# Side-chain chemistry at a minibinder interface with enoyl-CoA hydratase

A surface that mixes small hydrophobic residues with serines and glutamates asks two things of a binder: to cover the nonpolar groups, and to leave the polar ones with water or a suitable partner. A site on an enoyl-CoA hydratase from the Terrabacteria group posed this problem for a 63-residue helical minibinder.

Target sequence: MKQYRLEDLSIGDTASISKQFSESDVLGYAAVSGDVNPVHLSEEYAKTSPFKTRIVHGMLVGGLFSSIFGTIMPGIGTIYTHQSLKFTKPVFLNDTITATVTVKEKILEKNRVIFDCIAKNQNGDIVIVGEAQLMPPR

Starting binder: EKLSEQQLEALVAVVFANLPNMSPKEKAVMLRTLIDRLKRYGASSELIEIVRREYDRVRRENQ

Predicted complex (target, then binder):
Amino acid sequence: MKQYRLEDLSIGDTASISKQFSESDVLGYAAVSGDVNPVHLSEEYAKTSPFKTRIVHGMLVGGLFSSIFGTIMPGIGTIYTHQSLKFTKPVFLNDTITATVTVKEKILEKNRVIFDCIAKNQNGDIVIVGEAQLMPPR
Amino acid sequence: EKLSEQQLEALVAVVFANLPNMSPKEKAVMLRTLIDRLKRYGASSELIEIVRREYDRVRRENQ
């Protein structure tokens, strides 16, 4: 795995990953997180919801940004200090989500980098918009 | 997709911990769902029976 120090990052640098979210992913996340809301687990219940079928936990999808930051860019040694997330559209079971982070700002005196975070489904619809602040490895 | 028996046990445990926060109708829906998903993922008959006993108890109380 790579390591990017602050000086190795340039404004506009990007990294992405894609993942298809299966039912087993959702069941596993429910077990680990405790979020057993029936809108994620029960098709019978979810058919009566505004979404009309089960949806993937927004926070599970948002975890893709953490995967990028910890394993791709800036990578090992990065400290994750802040994350905002806006859930703009539902994610359905078996949707494929591509998460992309882009270097927005560097704060040299504090060894900090700010990223724009966007997640899109397979149709190009934005499902998450956010911002992250990290401390890259020295 | 696959889930291990240990993962299925963890799911049952967390659902059961949340039952007190559910209405009797919500419990019935959740427990029925849980039985169906346990069968789909090949859970042990012992684990399924634990959930089935609770579902039967909740269903009798809803009558």
């Amino acid at each position: 795995m790579k390591q990017y120090r602050l000086e190795d990052l340039s404004i506009g640098d990007t990294a992405s990953i894609s993942k298809q979210f299966s039912e087993s992913d959702v069941l596993g996340y429910a077990a680990v997180s405790g979020d057993v809301n029936p809108v994620h687990l029960s098709e019978e219940y979810a058919k009566t919801s505004p979404f009309k079928t089960r949806i993937v936990h927004g926070m599970l999808v948002g975890g893709l940004f953490s995967s990028i930051f910890g394993t791709i860019m800036p990578g090992i040694g990065t400290i994750y200090t802040h994350q905002s997330l806006k859930f703009t559209k539902p994610v359905f079971l078996n949707d494929t989500i591509t998460a992309t982070v882009t270097v927005k700002e560097k704060i040299l005196e504090k060894n900090r980098v700010i990223f724009d975070c966007i997640a899109k489904n397979q149709n190009g619809d934005i499902v998450i918009v956010g911002e992250a602040q990290l401390m890259p490895p020295r | 997709e696959k889930l291990s028996e240990q993962q299925l046990e963890a799911l049952v445990a967390v659902v059961f911990a949340n039952l007190p926060n559910m209405s009797p109708k919500e419990k019935a829906v959740m427990l029925r769902t849980l039985i169906d998903r346990l069968k789909r993922y090949g859970a042990s008959s012992e684990l399924i029976e634990i959930v089935r006993r609770e579902y039967d108890r909740v269903r009798r109380e809803n009558q």

All structures and effects on binding were computed, and are best read as plausible estimates rather than measurements. Each step edited the best binder so far, called the baseline. Residues belong to the binder unless marked as the target's.

## Step 1: E1Q/Y41H

E1, in the N-terminal loop, grazed target S22 and S24, while Y41 in helix 2 hydrogen-bonded to target E23 and lay against E23, S24 and L27. The model suggested that E1Q/Y41H left affinity lower than before. Q1 gained a backbone hydrogen bond to target S24, and H41 kept the tyrosine's contacts except its packing against target E23. The smaller ring may have covered this patch less well.

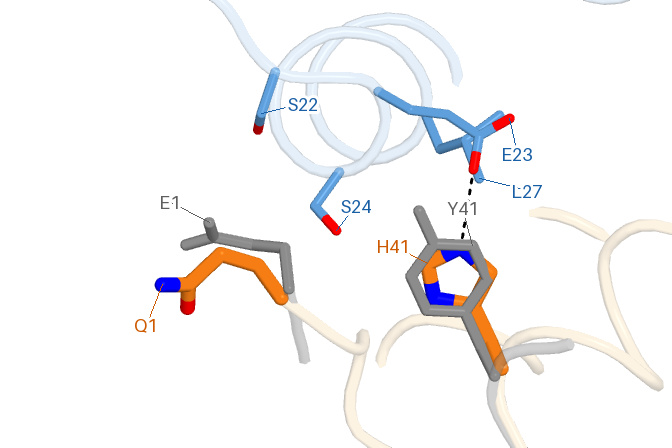
Y41H and E1Q beside target S22, E23, S24 and L27, with old side chains gray, new ones orange and target residues blue. Only one of the repeated predictions is pictured each time, with dashes for its possible hydrogen bonds; the text follows the consensus of the predictions, so the two can differ.

## Step 2: K2H/M30D/R32Y

Loop residue K2 brushed target S24. In helix 2, M30 rested on target P38 and L41, and R32 formed a salt bridge with target E44. Within the binder, K2H/M30D/R32Y greatly decreased predicted affinity. No reliable complex emerged, plausibly because a carboxylate faced a nonpolar patch and tyrosine could not supply arginine's charge.

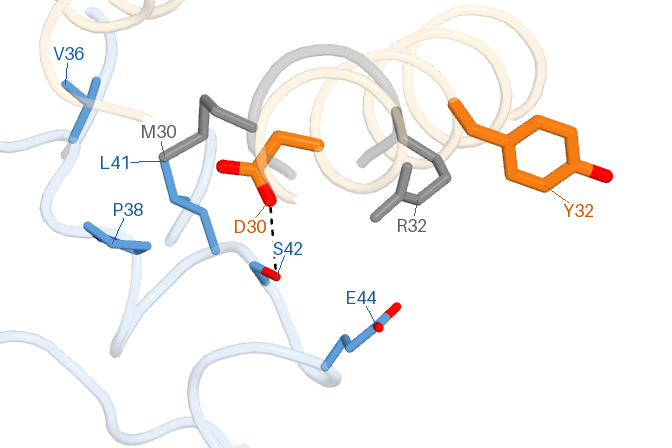
M30D and R32Y with target V36, P38, L41, S42 and E44.

## Step 3: A10R/V29K/Y41H

A10 in helix 1 lightly touched target A31, V29 in helix 2 lay against target E44, and Y41 covered target E23, S24 and L27. If tested, A10R/V29K/Y41H would be expected to come out far behind the baseline. The binder could not be placed with confidence. Arginine may have been too bulky at position 10, although no edit was isolated.

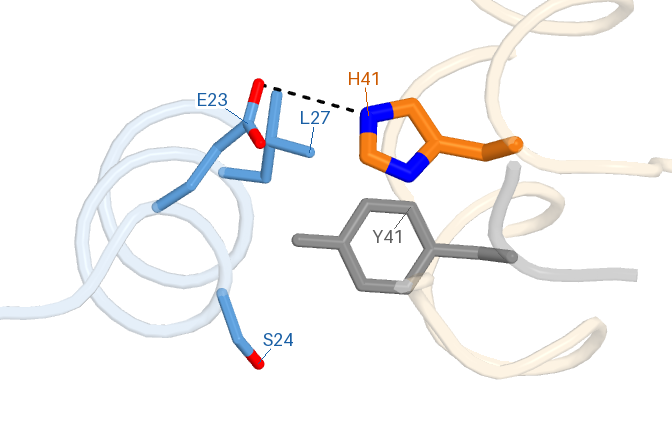
Y41H with target E23, S24 and L27.

## Step 4: E1N/L3S/R37N

E1 skimmed target S22 and S24, loop residue L3 covered target S24 and L27, and R37 in helix 2 paired with target E23. Set against the baseline, the E1N/L3S/R37N variant was predicted to bind far more weakly. Its position was uncertain, perhaps because it gave up hydrophobic contact and a salt bridge together.

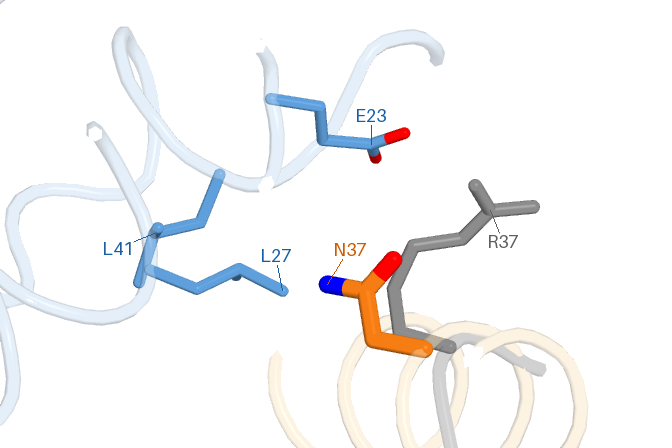
R37N with target E23, L27 and L41.

## Step 5: E1D/R40K

E1 made only glancing contact with target S22 and S24, as did R40 in helix 2 with target E23. For the binder carrying E1D/R40K, modeled association was favored over the baseline, and both edits were kept. D1 hydrogen-bonded to both target serines and the S24 backbone, despite the nearby charge of target E23, with which K40 formed a salt bridge. The shorter side chains apparently placed their charged groups better, though either edit could have supplied the gain.

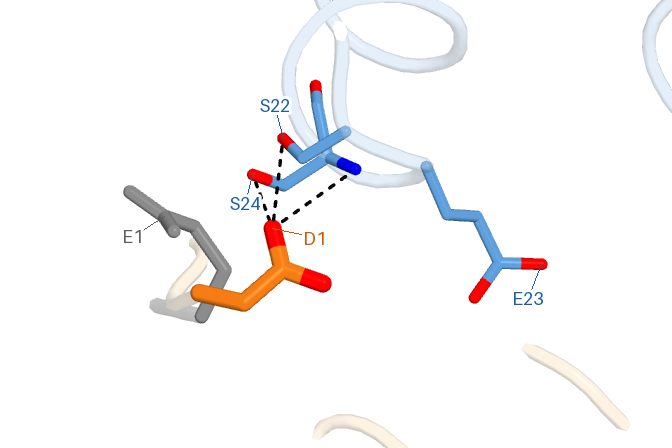
E1D with target S22, E23 and S24.

## Step 6: K2Q/V29E/R32N

In the new baseline, K2 brushed target S24, V29 grazed target S42, E44 and Y45, and R32 paired with target E44. The modeled complex suggested that K2Q/V29E/R32N loosened binding. Q2 stayed peripheral, while E29 and N32 made no lasting contact. V15 also left target V36, and T33 lost its hydrogen bond to target S42. Removing a cation and adding an anion probably suited this acidic edge poorly.

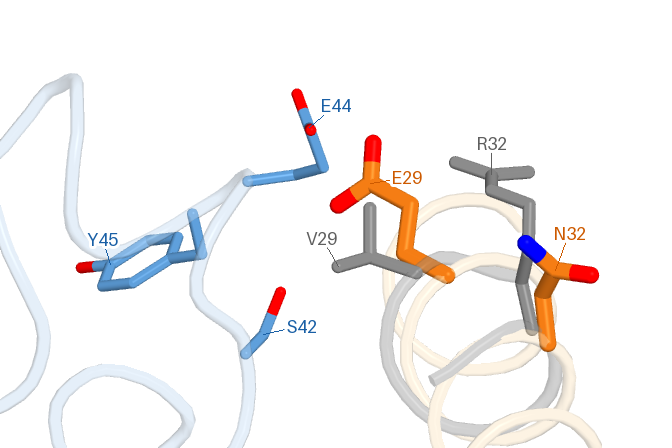
V29E and R32N with target S42, E44 and Y45.

## Step 7: D1A/M30L/T33Q

D1 hydrogen-bonded to target S22 and S24, M30 covered target P38 and L41, and T33 in helix 2 hydrogen-bonded to target S42. The model suggested that D1A/M30L/T33Q left affinity far lower than before. It found no dependable arrangement. Alanine lacks aspartate's acceptors, and branched leucine or longer glutamine may have fitted badly.

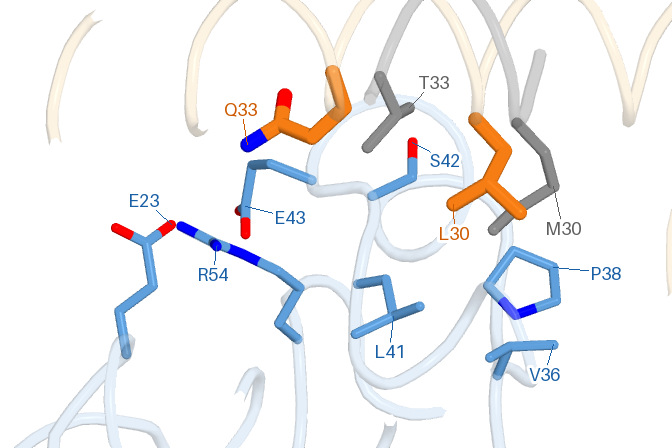
T33Q and M30L with target residues including P38, L41 and S42.

## Step 8: V29A/R32P/K40N

V29 sat loosely by target S42, E44 and Y45, while R32 and K40 paired with target E44 and E23, respectively. Within the binder, V29A/R32P/K40N sharply decreased computed affinity. Both salt bridges disappeared, and A29 and N40 made only faint contact. Proline, lacking a backbone amide hydrogen, may also have disturbed helix 2.

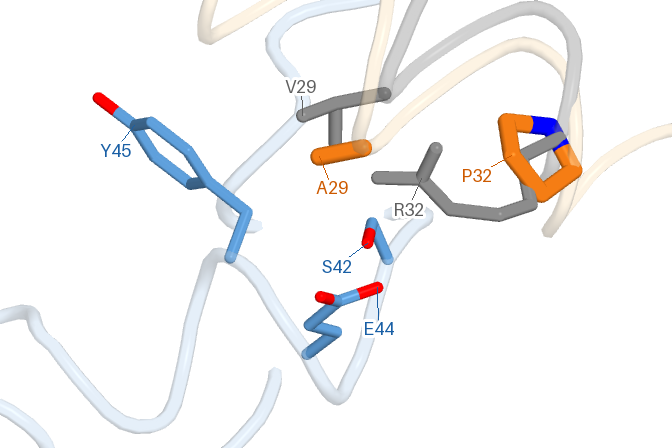
V29A and R32P with target S42, E44 and Y45.

## Step 9: K40E/Y41H

K40 and Y41 both engaged target E23, through a salt bridge and a hydrogen bond. In a test, K40E/Y41H would be expected to trail the baseline by a wide margin. E40 put a negative charge beside that glutamate, and H41 no longer bonded to it, though it still met target S24 and L27. Repulsion probably outweighed a new backbone hydrogen bond between D1 and target S24.

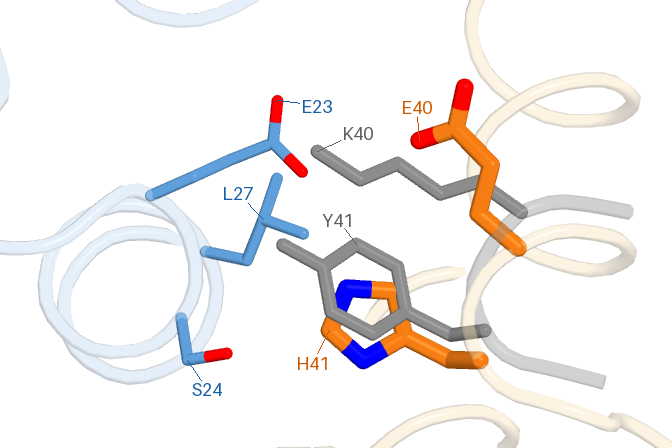
Y41H and K40E with target E23, S24 and L27.

## Step 10: A10V/L11F/K40L

A10 grazed target A31, its helix 1 neighbor L11 covered target L27 and A31, and K40 paired with target E23. Compared with the baseline, the A10V/L11F/K40L variant was predicted to bind much more weakly. V10 remained marginal and F11 additionally reached target L41, but L40 could form no salt bridge, and V14 and V15 lost their packing against target V36. The added bulk may have displaced helix 1.

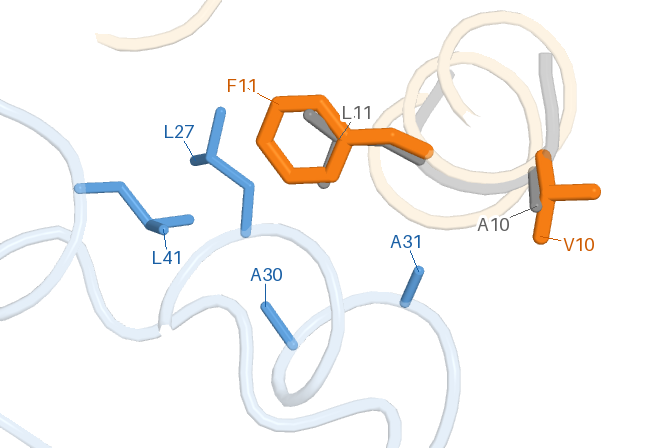
L11F and A10V with target L27, A30, A31 and L41.

## Step 11: K2S/V14N/E61A

K2 brushed target S24, V14 in helix 1 lay over target A31, G34 and V36, and E61 in helix 3 had no persistent target contact. With K2S/V14N/E61A, predicted association was favored, and this variant became the baseline. N14 hydrogen-bonded to the backbone of target A30 and A31 while still touching G34. A10 settled against target A31, and L11 against target A30. Since S2 and A61 gained no contacts, an amide satisfying exposed backbone groups was the likeliest explanation, though it was not tested alone.

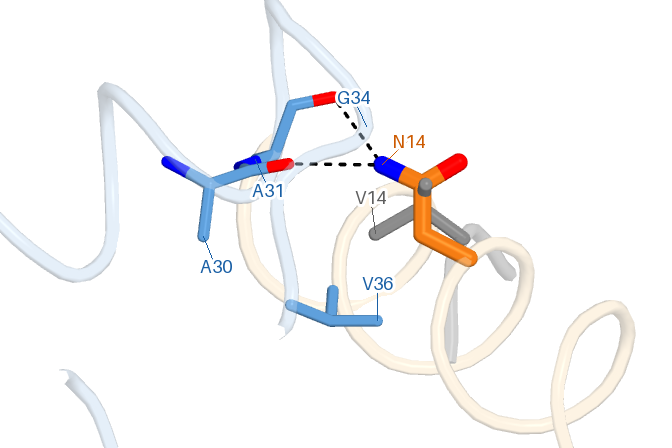
V14N with target A30, A31, G34 and V36.

## Step 12: A10V/N14F/R32K

A10 rested on target A31, N14 bonded to the target backbone, and R32 paired with target E44. The modeled complex suggested that A10V/N14F/R32K greatly loosened binding. V10 still met target A31, and F14 covered target A31, G34 and V36 without the hydrogen bonds. K32 kept the charge but lost the salt bridge, perhaps for want of arginine's reach.

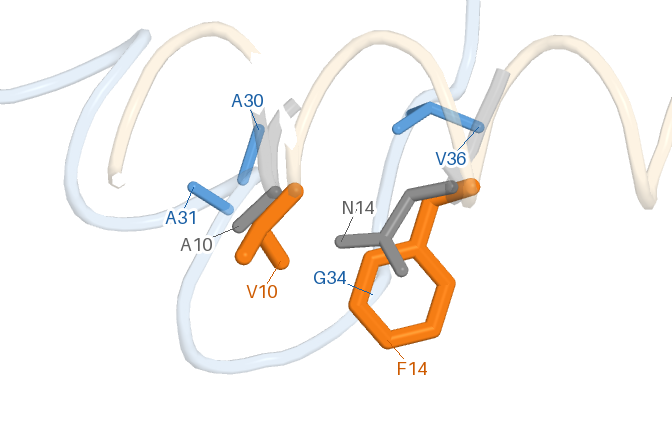
N14F and A10V with target A30, A31, G34 and V36.

## Step 13: L3S/A10L

L3 lay against target S24 and L27, and A10 against target A31. According to the model, L3S/A10L left affinity much lower than before. L10 retained its contact, but S3 disengaged, D1 lost hydrogen bonds to target S22 and S24, and R37 came away from target L27. L3 may have anchored the loop, or the larger L10 may have shifted the binder.

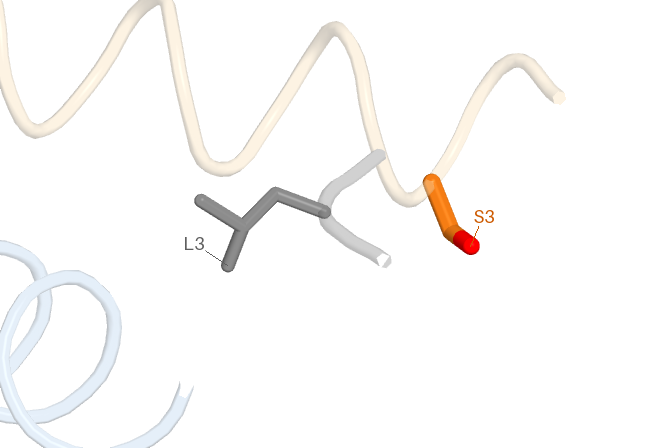
L3S with the old binder superimposed on the new pose and no target residue near enough to draw.

## Step 14: Q7G/L11H

In helix 1, Q7 skimmed target G28 and A31, and L11 covered target L27 and A30. Within the binder, Q7G/L11H decreased predicted affinity severely. No trustworthy placement was found. Glycine could have destabilized the helix, and polar histidine probably matched the hydrophobic patch poorly.

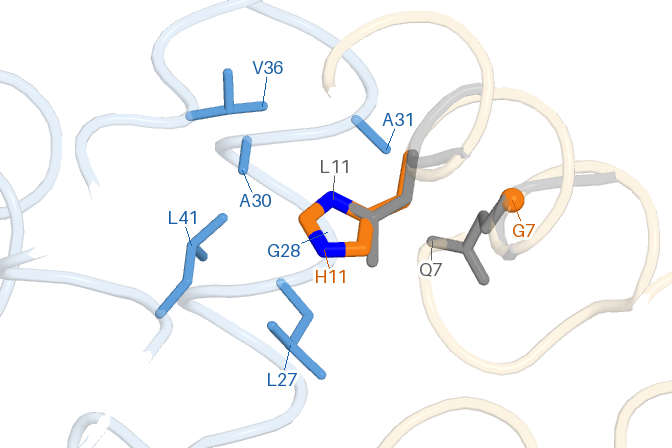
L11H and Q7G superimposed on the earlier design's pose, with target residues including L27, G28, A30 and A31.

## Step 15: S2R/N18Q

S2 lightly touched target S24, and N18 in helix 1 rested on target V36. If tested, S2R/N18Q would be expected to come out about level with the baseline, which was retained. R2 and Q18 reproduced the old contacts, although M30 lost its packing against target L41. A peripheral loop edit and a longer amide were apparently tolerated.

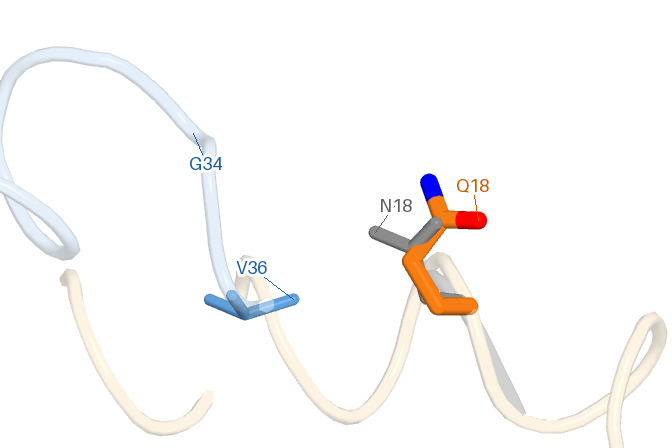
N18Q with target G34 and V36.

## Step 16: V29I/L31T/R37I

In helix 2, V29 lay against target E44, and L31 had no lasting target contact. R37 paired with target E23 and touched L27, but sat near the target's positively charged R54. Against the baseline, the V29I/L31T/R37I variant was predicted to bind more tightly, and it was kept. I29 still met target E44, T31 stayed uninvolved, and I37 retained contact with target L27 without the salt bridge. Isoleucine may have relieved repulsion while offering a nonpolar surface that the asparagine of step 4 lacked, but the accompanying edits could also have mattered.

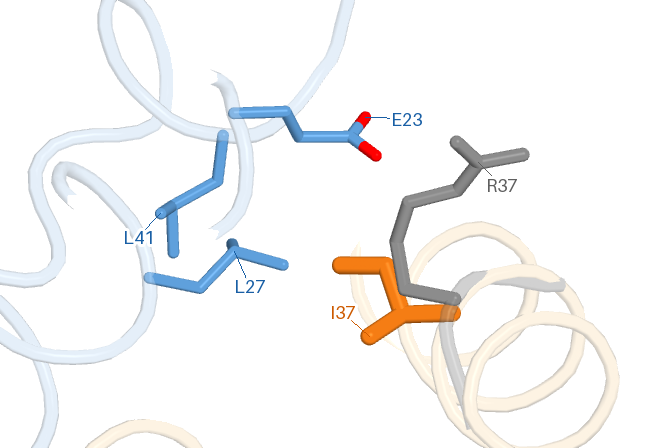
R37I with target E23, L27 and L41.

## The combined edits: E1D/K2S/V14N/V29I/L31T/R37I/R40K/E61A

The best design combined steps 5, 11 and 16. It was predicted to bind far better than the starting binder, with a confidently modeled interface.

Final binder: DSLSEQQLEALVANVFANLPNMSPKEKAIMTRTLIDILKKYGASSELIEIVRREYDRVRRANQ

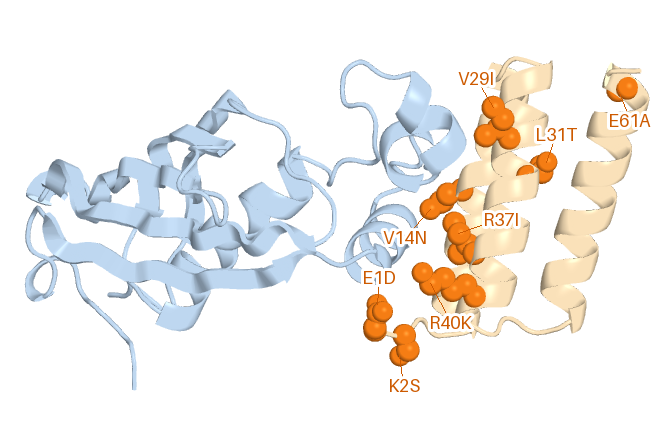
The whole final complex, with the target pale blue, the binder pale orange and side chains that differ from the start as orange spheres.

The predictions favored a hydrophobic center, with L3, L11 and I37 around target L27, a small A10 against target A31, V15 and N18 over target V36, and M30 on target P38 and L41. Around it they favored hydrogen-bonding side chains: D1 for target S24, N14 for the backbone of target A30 and A31, T33 for target S42, and the aromatic Y41 for target E23. The cations R32 and K40 complemented target E44 and E23, whereas position 37, near target R54, did not need a charge.

The predictions disfavored variants with acids at positions 29, 30 or 40, polar replacements for L3 or L11, extra bulk at 10, phenylalanine at 14, histidine at 41, or a substitute for R32. Because edits always came in groups, each of these preferences remained an inference.